# Nanobody Substitutions on a UPF0235 Family Protein

Target, UPF0235 protein AUJ68_02395 from Candidatus Woesearchaeota: MAKLSGRRFAIMARPGASKTMLLGYDEARKAFRVAIAAPPDKGKANVELEQFLSKFLGAKVRVVAGASSRKKMLELSG
Starting binder, a nanobody: QVQLQESGGGLVQAGGSLRLSCAASGQTESINAMGWFRQAPGKEREFVALIKLRDGRTYYADSVQGRFTISRDNAETTVYLQMNSLKPEDTAVYYCAALEFRYSRENAIIIYWGQGTQVTVSS

The predicted pose of the binder on its target:
Amino acid sequence: MAKLSGRRFAIMARPGASKTMLLGYDEARKAFRVAIAAPPDKGKANVELEQFLSKFLGAKVRVVAGASSRKKMLELSG
Amino acid sequence: QVQLQESGGGLVQAGGSLRLSCAASGQTESINAMGWFRQAPGKEREFVALIKLRDGRTYYADSVQGRFTISRDNAETTVYLQMNSLKPEDTAVYYCAALEFRYSRENAIIIYWGQGTQVTVSS
Repeated sequence: MAKLSGRRFAIMARPGASKTMLLGYDEARKAFRVAIAAPPDKGKANVELEQFLSKFLGAKVRVVAGASSRKKMLELSG
Repeated sequence: QVQLQESGGGLVQAGGSLRLSCAASGQTESINAMGWFRQAPGKEREFVALIKLRDGRTYYADSVQGRFTISRDNAETTVYLQMNSLKPEDTAVYYCAALEFRYSRENAIIIYWGQGTQVTVSS
């Protein structure tokens, strides 16, 4: 049986913020801009982002690409 | 698909109020959240407010927190944005947005946009 792949979407991350929040939408990159209340340390920022988006979307999400870059790919799991 | 129709924009003096409405039609049962973004000339499209339709949780941009209130009609897929204490920097085209989650190879989130309604706040 084939393993199900989750649904994916992109975001543009801005770490080092005072509050984790949605900032806007980047039309050129087809991605939400998201402020992250964590230092730009990619591990800490990714954990904070995953927690915020999971609560926001009502589904578990994880970073699957771009862990060390501003453009990150997230995967929803059902 | 989903179509969004905004209304309620206009010209208002600083300190005034406006109420925006956005009605969704089409395959609205799949919409997870609705809300508002805004765009002033030469600027990126900025988040304003969003409400999750299942649980009613709301999210606001810092710049509007405490002044704007998003709500929904329980019987219809319609959202409202009550904008109080308006400032000239709130001047923008306001776009209704609806978010739908779908399986896709490239995109898990589908965004539907309205046509936009102009809000102009004068001094």

Everything here is computed, not measured: the structures are models, and each outcome reflects how a structure prediction model rates the interface of that variant. Whether any of these proteins really binds is unknown. Residues are numbered sequentially along each chain shown, not by an antibody scheme.

The site on the target combines greasy and charged surface. Strands supply R7, R8, F9, M21 to Y25, F32, R33 and L76; a helix supplies K55, F56 and L57; the N-terminal loop, including K3, L4 and S5, lies nearby. In the starting model, the binder's framework holds one side: F37 and W113 lie against Y25, F47 pairs with L23, E44 forms a salt bridge with R33, R45 with E27, and D62 with K19. From CDR2, L50, K52 and Y59 rest on F56. From CDR3, L99 meets F32, F101 meets L57, A108 runs along R7 to F9, I109 reaches F9, F32 and L57, and I111 covers Y25 and F32.

**Trials**

1. What happens when L50I in CDR2 is combined with L99F, N107S and I111L in CDR3, all fairly conservative substitutions?
Result: The mutant is predicted to bind worse, so the starting design remains the running best. I50 still touches the target's F56 and F99 still touches F32, while S107 gains a backbone-to-backbone hydrogen bond with R7. L111, however, keeps F32 but loses Y25, and contacts from K52, R57 and I109 also fall away. A change of side-chain shape at 111 may contribute, but four substitutions arrived together and none can be blamed alone.

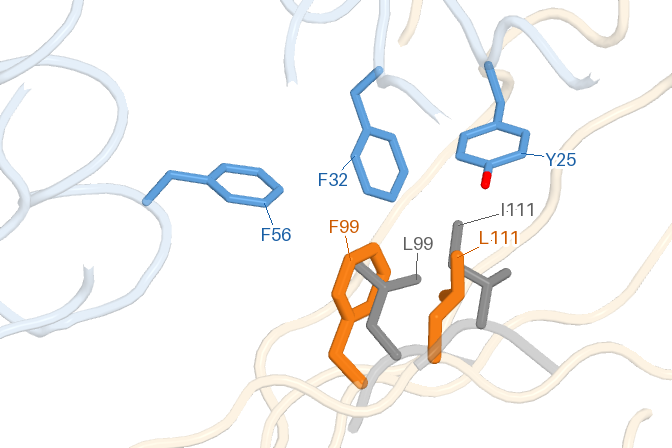
Close-up of I111L and L99F, with the old side chains gray, the new ones orange and the target's Y25, F32 and F56 blue. Dashes in these pictures mark polar contacts in a single prediction; the discussion ignores those that don't recur across predictions.

2. Can CDR3 take S104G, which removes a small side chain, together with A108Y, which adds a large aromatic one?
Result: This mutant scores below the running best, which stays unchanged. A108 had lain along the target's R7, R8 and F9, with a backbone-to-backbone hydrogen bond to R8. Y108 sits against S5 and G6 instead, and that bond is gone. R45, N107 and I110 pick up new contacts, while K52, R57 and L99 lose theirs. Tyrosine is probably too bulky for the place alanine held, though S104G may share the cost.

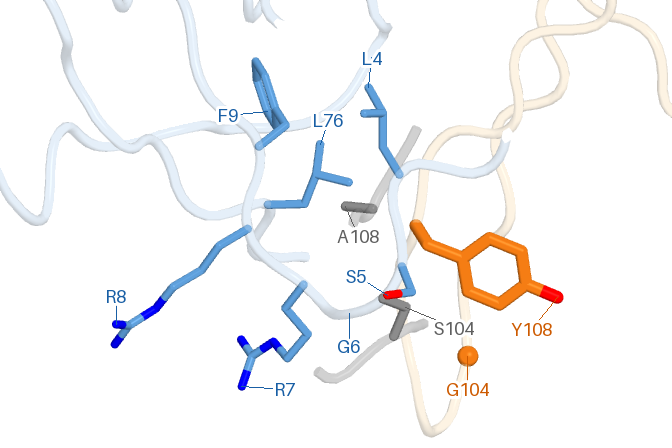
Close-up of A108Y and S104G, with the target's L4, S5, G6, R7, R8, F9 and L76.

3. What does I109E do, putting an acid in place of a greasy CDR3 side chain?
Result: The substitution is predicted to be beneficial, and I109E joins the running best. The contacts do not readily explain this: I109 had touched the target's F9, F32 and L57, whereas E109 settles on nothing in particular. Nearby, F101 adds L76 and I110 adds F9, but F37 loses F32, R57 loses K55 and A108 loses its bond to R8. One possible reading is that this position simply favors a polar side chain over a greasy one.

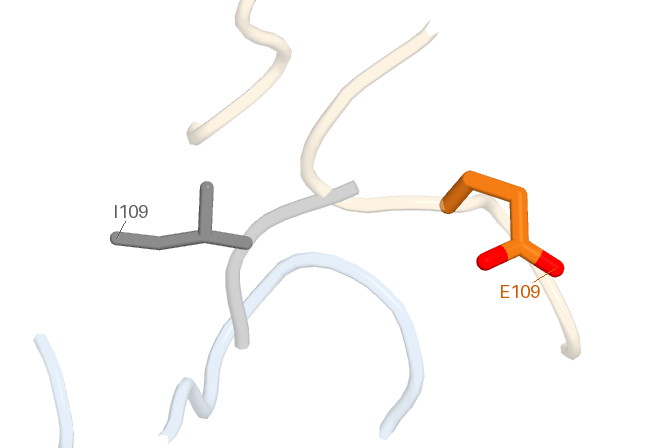
Close-up of I109E, with the old binder laid onto the new pose and no target residue close enough to be drawn.

4. How does the design respond to K52R in CDR2, which keeps the positive charge, plus F101I in CDR3, which trades an aromatic for a smaller greasy side chain?
Result: The pair is predicted to bind better, and the running best now carries K52R, F101I and I109E. K52 had only grazed the target's helix; the R52 side chain hydrogen-bonds to the backbone of K55. I101 keeps the contacts F101 had with L57 and L76. The side chains of N32 and Y59 also gain hydrogen bonds, to the backbones of L57 and K55. Arginine's greater capacity for hydrogen bonding may help, but the two substitutions were not separated.

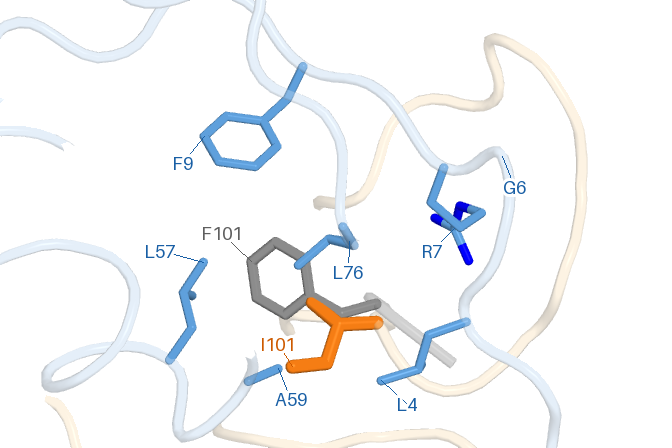
Close-up of F101I, with the target's L4, G6, R7, F9, L57, A59 and L76.

5. Does it matter if R52W places an aromatic in CDR2 while I101V, S104Q and R105Q alter CDR3?
Result: Taken together, these are predicted to be neutral, and the running best stands. W52 gives up the hydrogen bond to K55 but lies against the target's F56 and L57. V101 holds on to L57 and L76. S104 had a side-chain hydrogen bond to the backbone of S5; Q104 only skims L4 and R7, and Q105 loses R105's slight contact with R7. The hydrogen bonds from N32 and Y59 go too, while D62 gains M21. Aromatic contact from W52 may offset some of the losses.

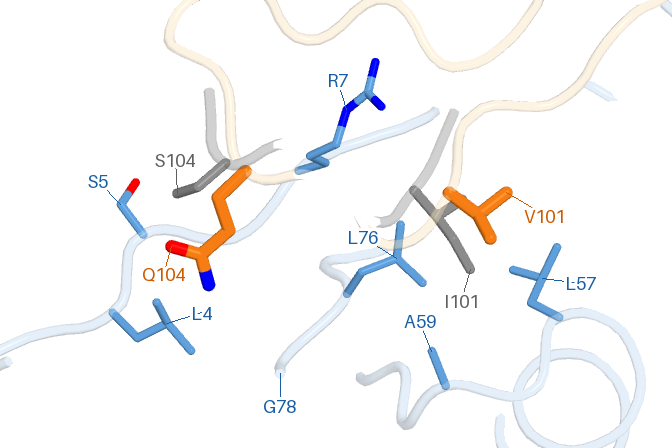
Close-up of I101V and S104Q, with the target's L4, S5, R7, L57, A59, L76 and G78.

6. What if S104W alone replaces a small polar CDR3 residue with the largest aromatic?
Result: The mutant scores level with the running best, which is kept. W104 still lies against the target's S5 but no longer hydrogen-bonds to its backbone. L99 gains F32, while I110 loses both R7 and F32. The larger contact surface of tryptophan may roughly balance the lost hydrogen bond.

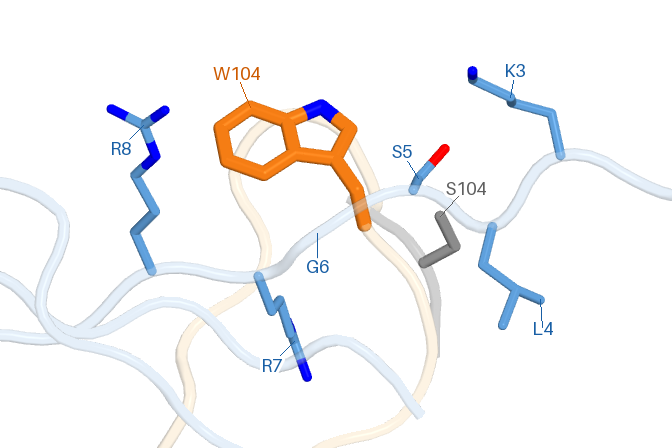
Close-up of S104W, with the target's K3, L4, S5, G6, R7 and R8.

7. How do N32F in CDR1, R54G in CDR2, and E106Y and I111T in CDR3 fare together?
Result: They are predicted to be deleterious as a set, and nothing is carried forward. F32 of the binder touches the target's L57 but cannot replace the side-chain hydrogen bond N32 made to that residue's backbone. T111 keeps the target's F32 and loses Y25, and Y59 drops its bond to K55. Positions 54 and 106 have no lasting contact before or after. Threonine, smaller and more polar than isoleucine, may suit the greasy patch less well, though the set does not isolate it.

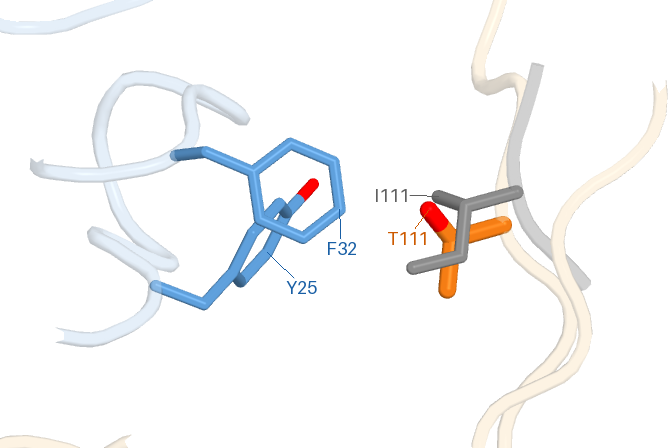
Close-up of I111T, with the target's Y25 and F32.

8. What follows from Y59D in CDR2 with R102I, N107Y and E109R in CDR3, a set that moves charge around?
Result: This mutant is predicted to bind far worse, and the running best is unchanged. D59 stays near the target's F56 but loses the side-chain hydrogen bond Y59 made to the backbone of K55. At 109 and 100, backbone hydrogen bonds to R7 disappear, as does N32's bond to L57 and R45's contact with E27; D62 gains M21. Positions 102 and 107 have no stable partner in either model. The positive charge of R109 may be unwelcome near the target's R7, but the damage cannot be assigned to one substitution.

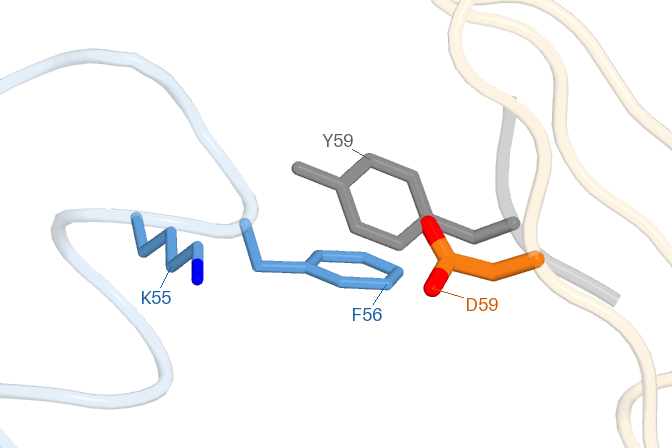
Close-up of Y59D, with the target's K55 and F56.

9. Can L50V and Y59M in CDR2 be combined with I101V and Y103F in CDR3?
Result: The combination is predicted to be neutral, leaving the running best as it was. V50 retains the target's F56. M59 loses the hydrogen bond to K55 but touches F52 and F56. V101 keeps only L76, and the backbone hydrogen bond from 103 to R7 is lost. R52 gains a bond to the backbone of F56 and R57 rests on K55, while I110 loses R7 and F32. Greasy contact from methionine may partly stand in for tyrosine's hydrogen bond.

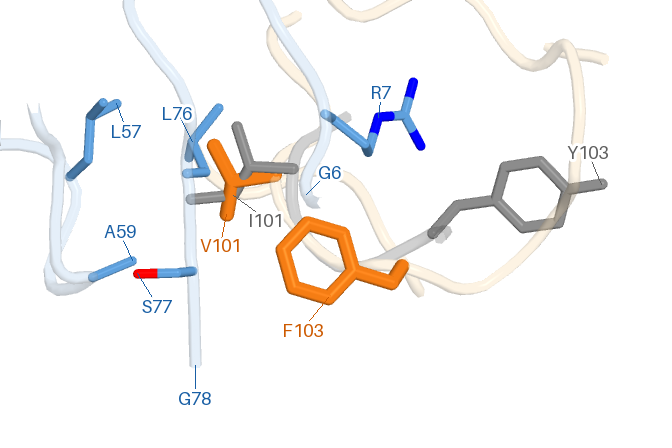
Close-up of I101V and Y103F, with the target's G6, R7, L57, A59, L76, S77 and G78.

10. Is S104T, a close relative with one extra methyl group, any different from serine?
Result: No clear change is predicted, and S104 stays. The side-chain hydrogen bond to the backbone of the target's S5 is lost, leaving T104 lightly touching K3, L4 and S5, and I110 lets go of R7. That bond therefore seems to contribute little to the predicted binding.

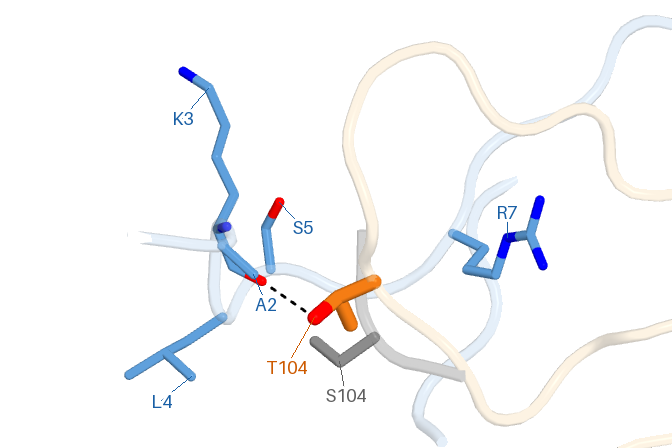
Close-up of S104T, with the target's A2, K3, L4, S5 and R7.

11. What do I101L and R105S do in CDR3, one reshaping a greasy side chain and the other removing a charge?
Result: The pair scores about even with the running best, so neither is adopted. L101 keeps the target's L57 and L76, as expected for a greasy side chain of the same size. S105 gives up only R105's faint contact with R7, and N32 loses its hydrogen bond to L57.

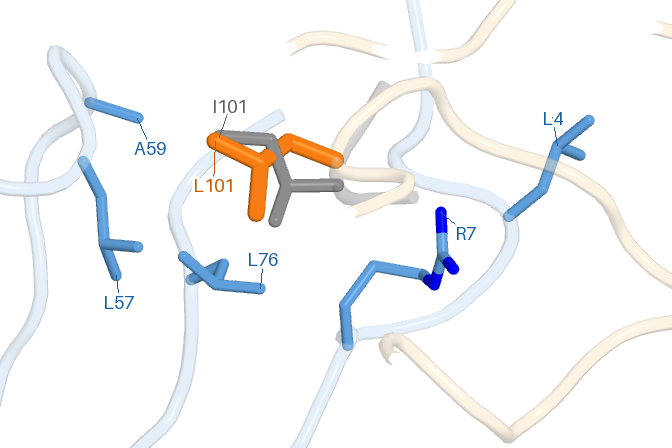
Close-up of I101L, with the target's L4, R7, L57, A59 and L76.

12. Does anything change with R54M in CDR2 and E106G in CDR3, which remove one positive and one negative charge?
Result: These are predicted to be neutral, and the running best is retained. Neither position holds a lasting contact with the target before or after, which probably explains the indifference.

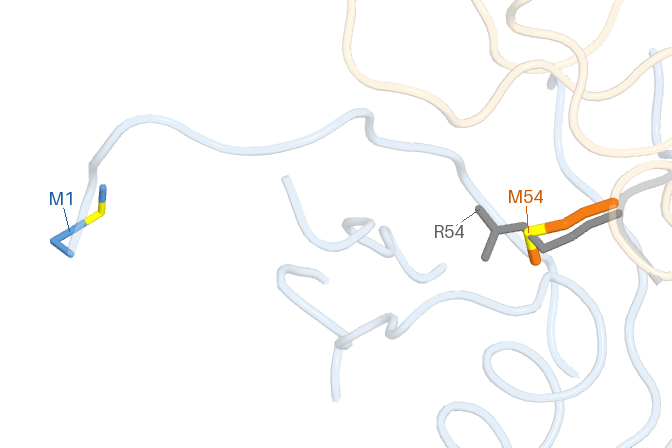
Close-up of R54M, with the target's M1.

13. What if I101L is paired instead with Y103F, which strips a hydroxyl from a CDR3 tyrosine?
Result: Again the prediction is neutral, and the running best holds. L101 keeps L76 but not L57 of the target, and 103 loses its hydrogen bond to R7. That bond came from the backbone, which phenylalanine also has, so its loss probably reflects a shift of the loop more than the missing hydroxyl.

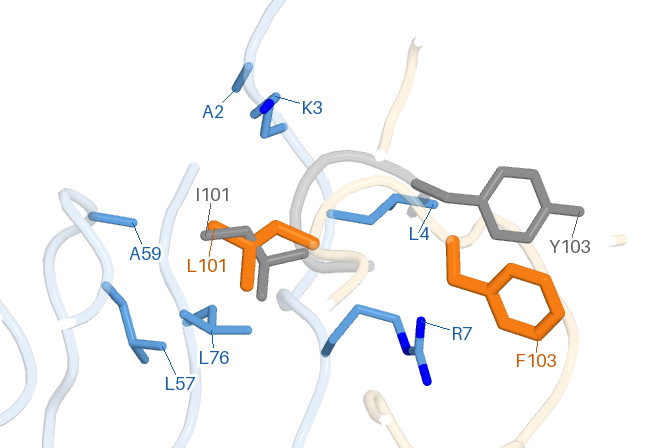
Close-up of I101L and Y103F, with the target's A2, K3, L4, R7, L57, A59 and L76.

14. How does a set spanning two loops behave: N32H and A33M in CDR1, with I101L and I111V in CDR3?
Result: The mutant is predicted to bind better and becomes the running best, now carrying N32H, A33M, K52R, F101L, I109E and I111V. H32 keeps the side-chain hydrogen bond to the backbone of the target's L57 and also lies against it. M33 reaches F56, which A33 did not. L101 and V111 preserve the contacts of the residues they replace. R52 and Y59 add hydrogen bonds to the backbone of F56, while I110 loses R7 and F32. Added greasy contact from M33 is a plausible contributor, but the set does not isolate it.

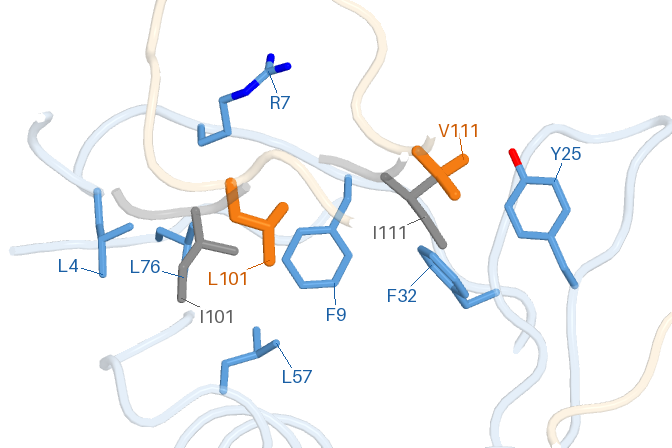
Close-up of I101L and I111V, with the target's L4, R7, F9, Y25, F32, L57 and L76.

15. Is the acid at 109 needed, or will E109S do as well?
Result: Serine scores about the same, so E109 stays. Backbone hydrogen bonds to the target's R7 from 109 and 103 are lost, and R57 no longer sits close to the like-charged K55. Serine is uncharged but still polar, which suggests that polarity may matter more here than negative charge.

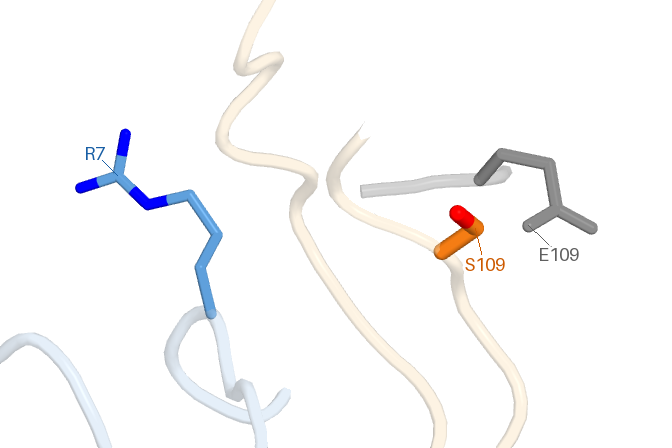
Close-up of E109S, with the target's R7.

16. What happens when E100A removes an acid from CDR3 and V111I restores the original isoleucine?
Result: The change is predicted to be neutral, and the running best keeps E100 and V111. A100 loses the salt bridge to the target's R7 but retains the backbone hydrogen bond to it. I111 covers Y25 and F32 just as V111 does. The salt bridge, then, appears to add little.

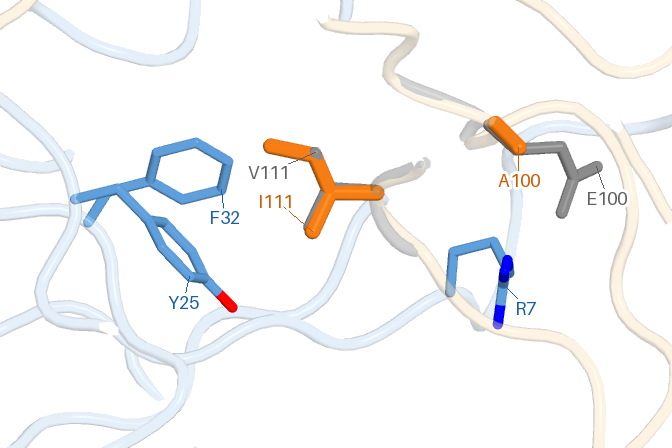
Close-up of V111I and E100A, with the target's R7, Y25 and F32.

17. Can the design absorb L50T and R52H in CDR2 alongside L101K and R102K in CDR3?
Result: It is predicted to bind worse, and the running best stays put. T50 still meets the target's F56, and H52 keeps L57 and the bond to F56 but loses the one to K55. K101 abandons L57 and L76, and K102 abandons L4; both only brush R7. M33 gains L57 and R57 gains a hydrogen bond to K55's backbone, while Y59 and L99 lose contacts. A charged lysine is probably a poor match for the greasy pair that L101 covered, though the other substitutions may also contribute.

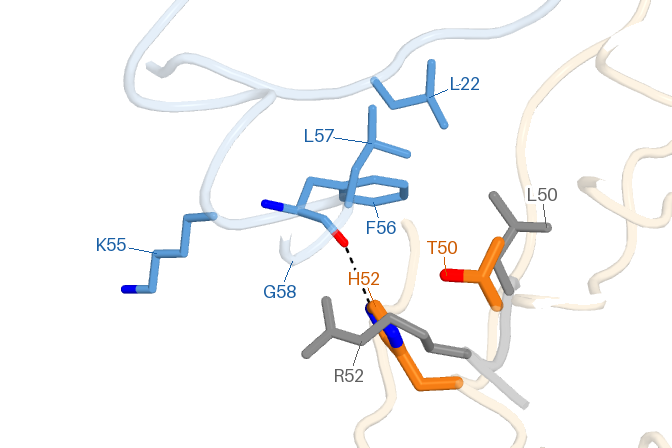
Close-up of R52H and L50T, with the target's L22, K55, F56, L57 and G58.

**The overall best**

The best design is the one reached with the CDR1 and CDR3 set of trial 14. It differs from the start by N32H, A33M, K52R, F101L, I109E and I111V, and is predicted to bind far better than the start. The model is confident of its interface, which is still not evidence of real binding.

Final binder: QVQLQESGGGLVQAGGSLRLSCAASGQTESIHMMGWFRQAPGKEREFVALIRLRDGRTYYADSVQGRFTISRDNAETTVYLQMNSLKPEDTAVYYCAALELRYSRENAEIVYWGQGTQVTVSS

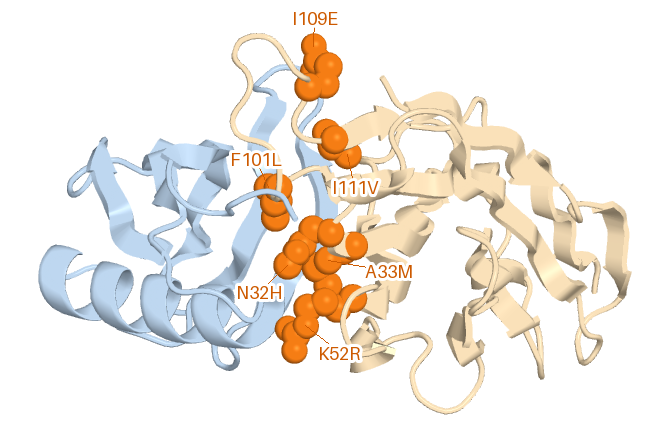
The whole final complex, with the target pale blue, the binder pale orange and the side chains that differ from the start shown as orange spheres.

**What this target wants from a binder**

The predictions favor a greasy side chain at 101, facing the target's L57 and L76. Isoleucine, valine and leucine all serve there, while lysine appeared only in a set that did worse. At 111, valine and isoleucine both cover Y25 and F32; leucine and threonine each lost Y25, in sets that scored lower.

Against the helix at K55 to L57, the favored pattern mixes hydrogen bonding with greasy contact: arginine at 52, histidine at 32, methionine at 33 and tyrosine at 59. The evidence for each is shared with other substitutions, and tryptophan at 52 and methionine at 59 were tolerated in mixed sets.

Position 109 gives the clearest lesson, because glutamate was tested alone: it is favored over isoleucine, and serine does about as well. Arginine there, near the target's R7, is best avoided, though it was tried only in company. A small residue at 108 also looks prudent.

Other positions are more forgiving. Serine at 104 can become threonine or tryptophan with little predicted change, and the salt bridge from E100 seems dispensable. The framework contacts from F37, E44, R45, F47, D62 and W113 persist in the final model, but none was mutated, so their importance is untested.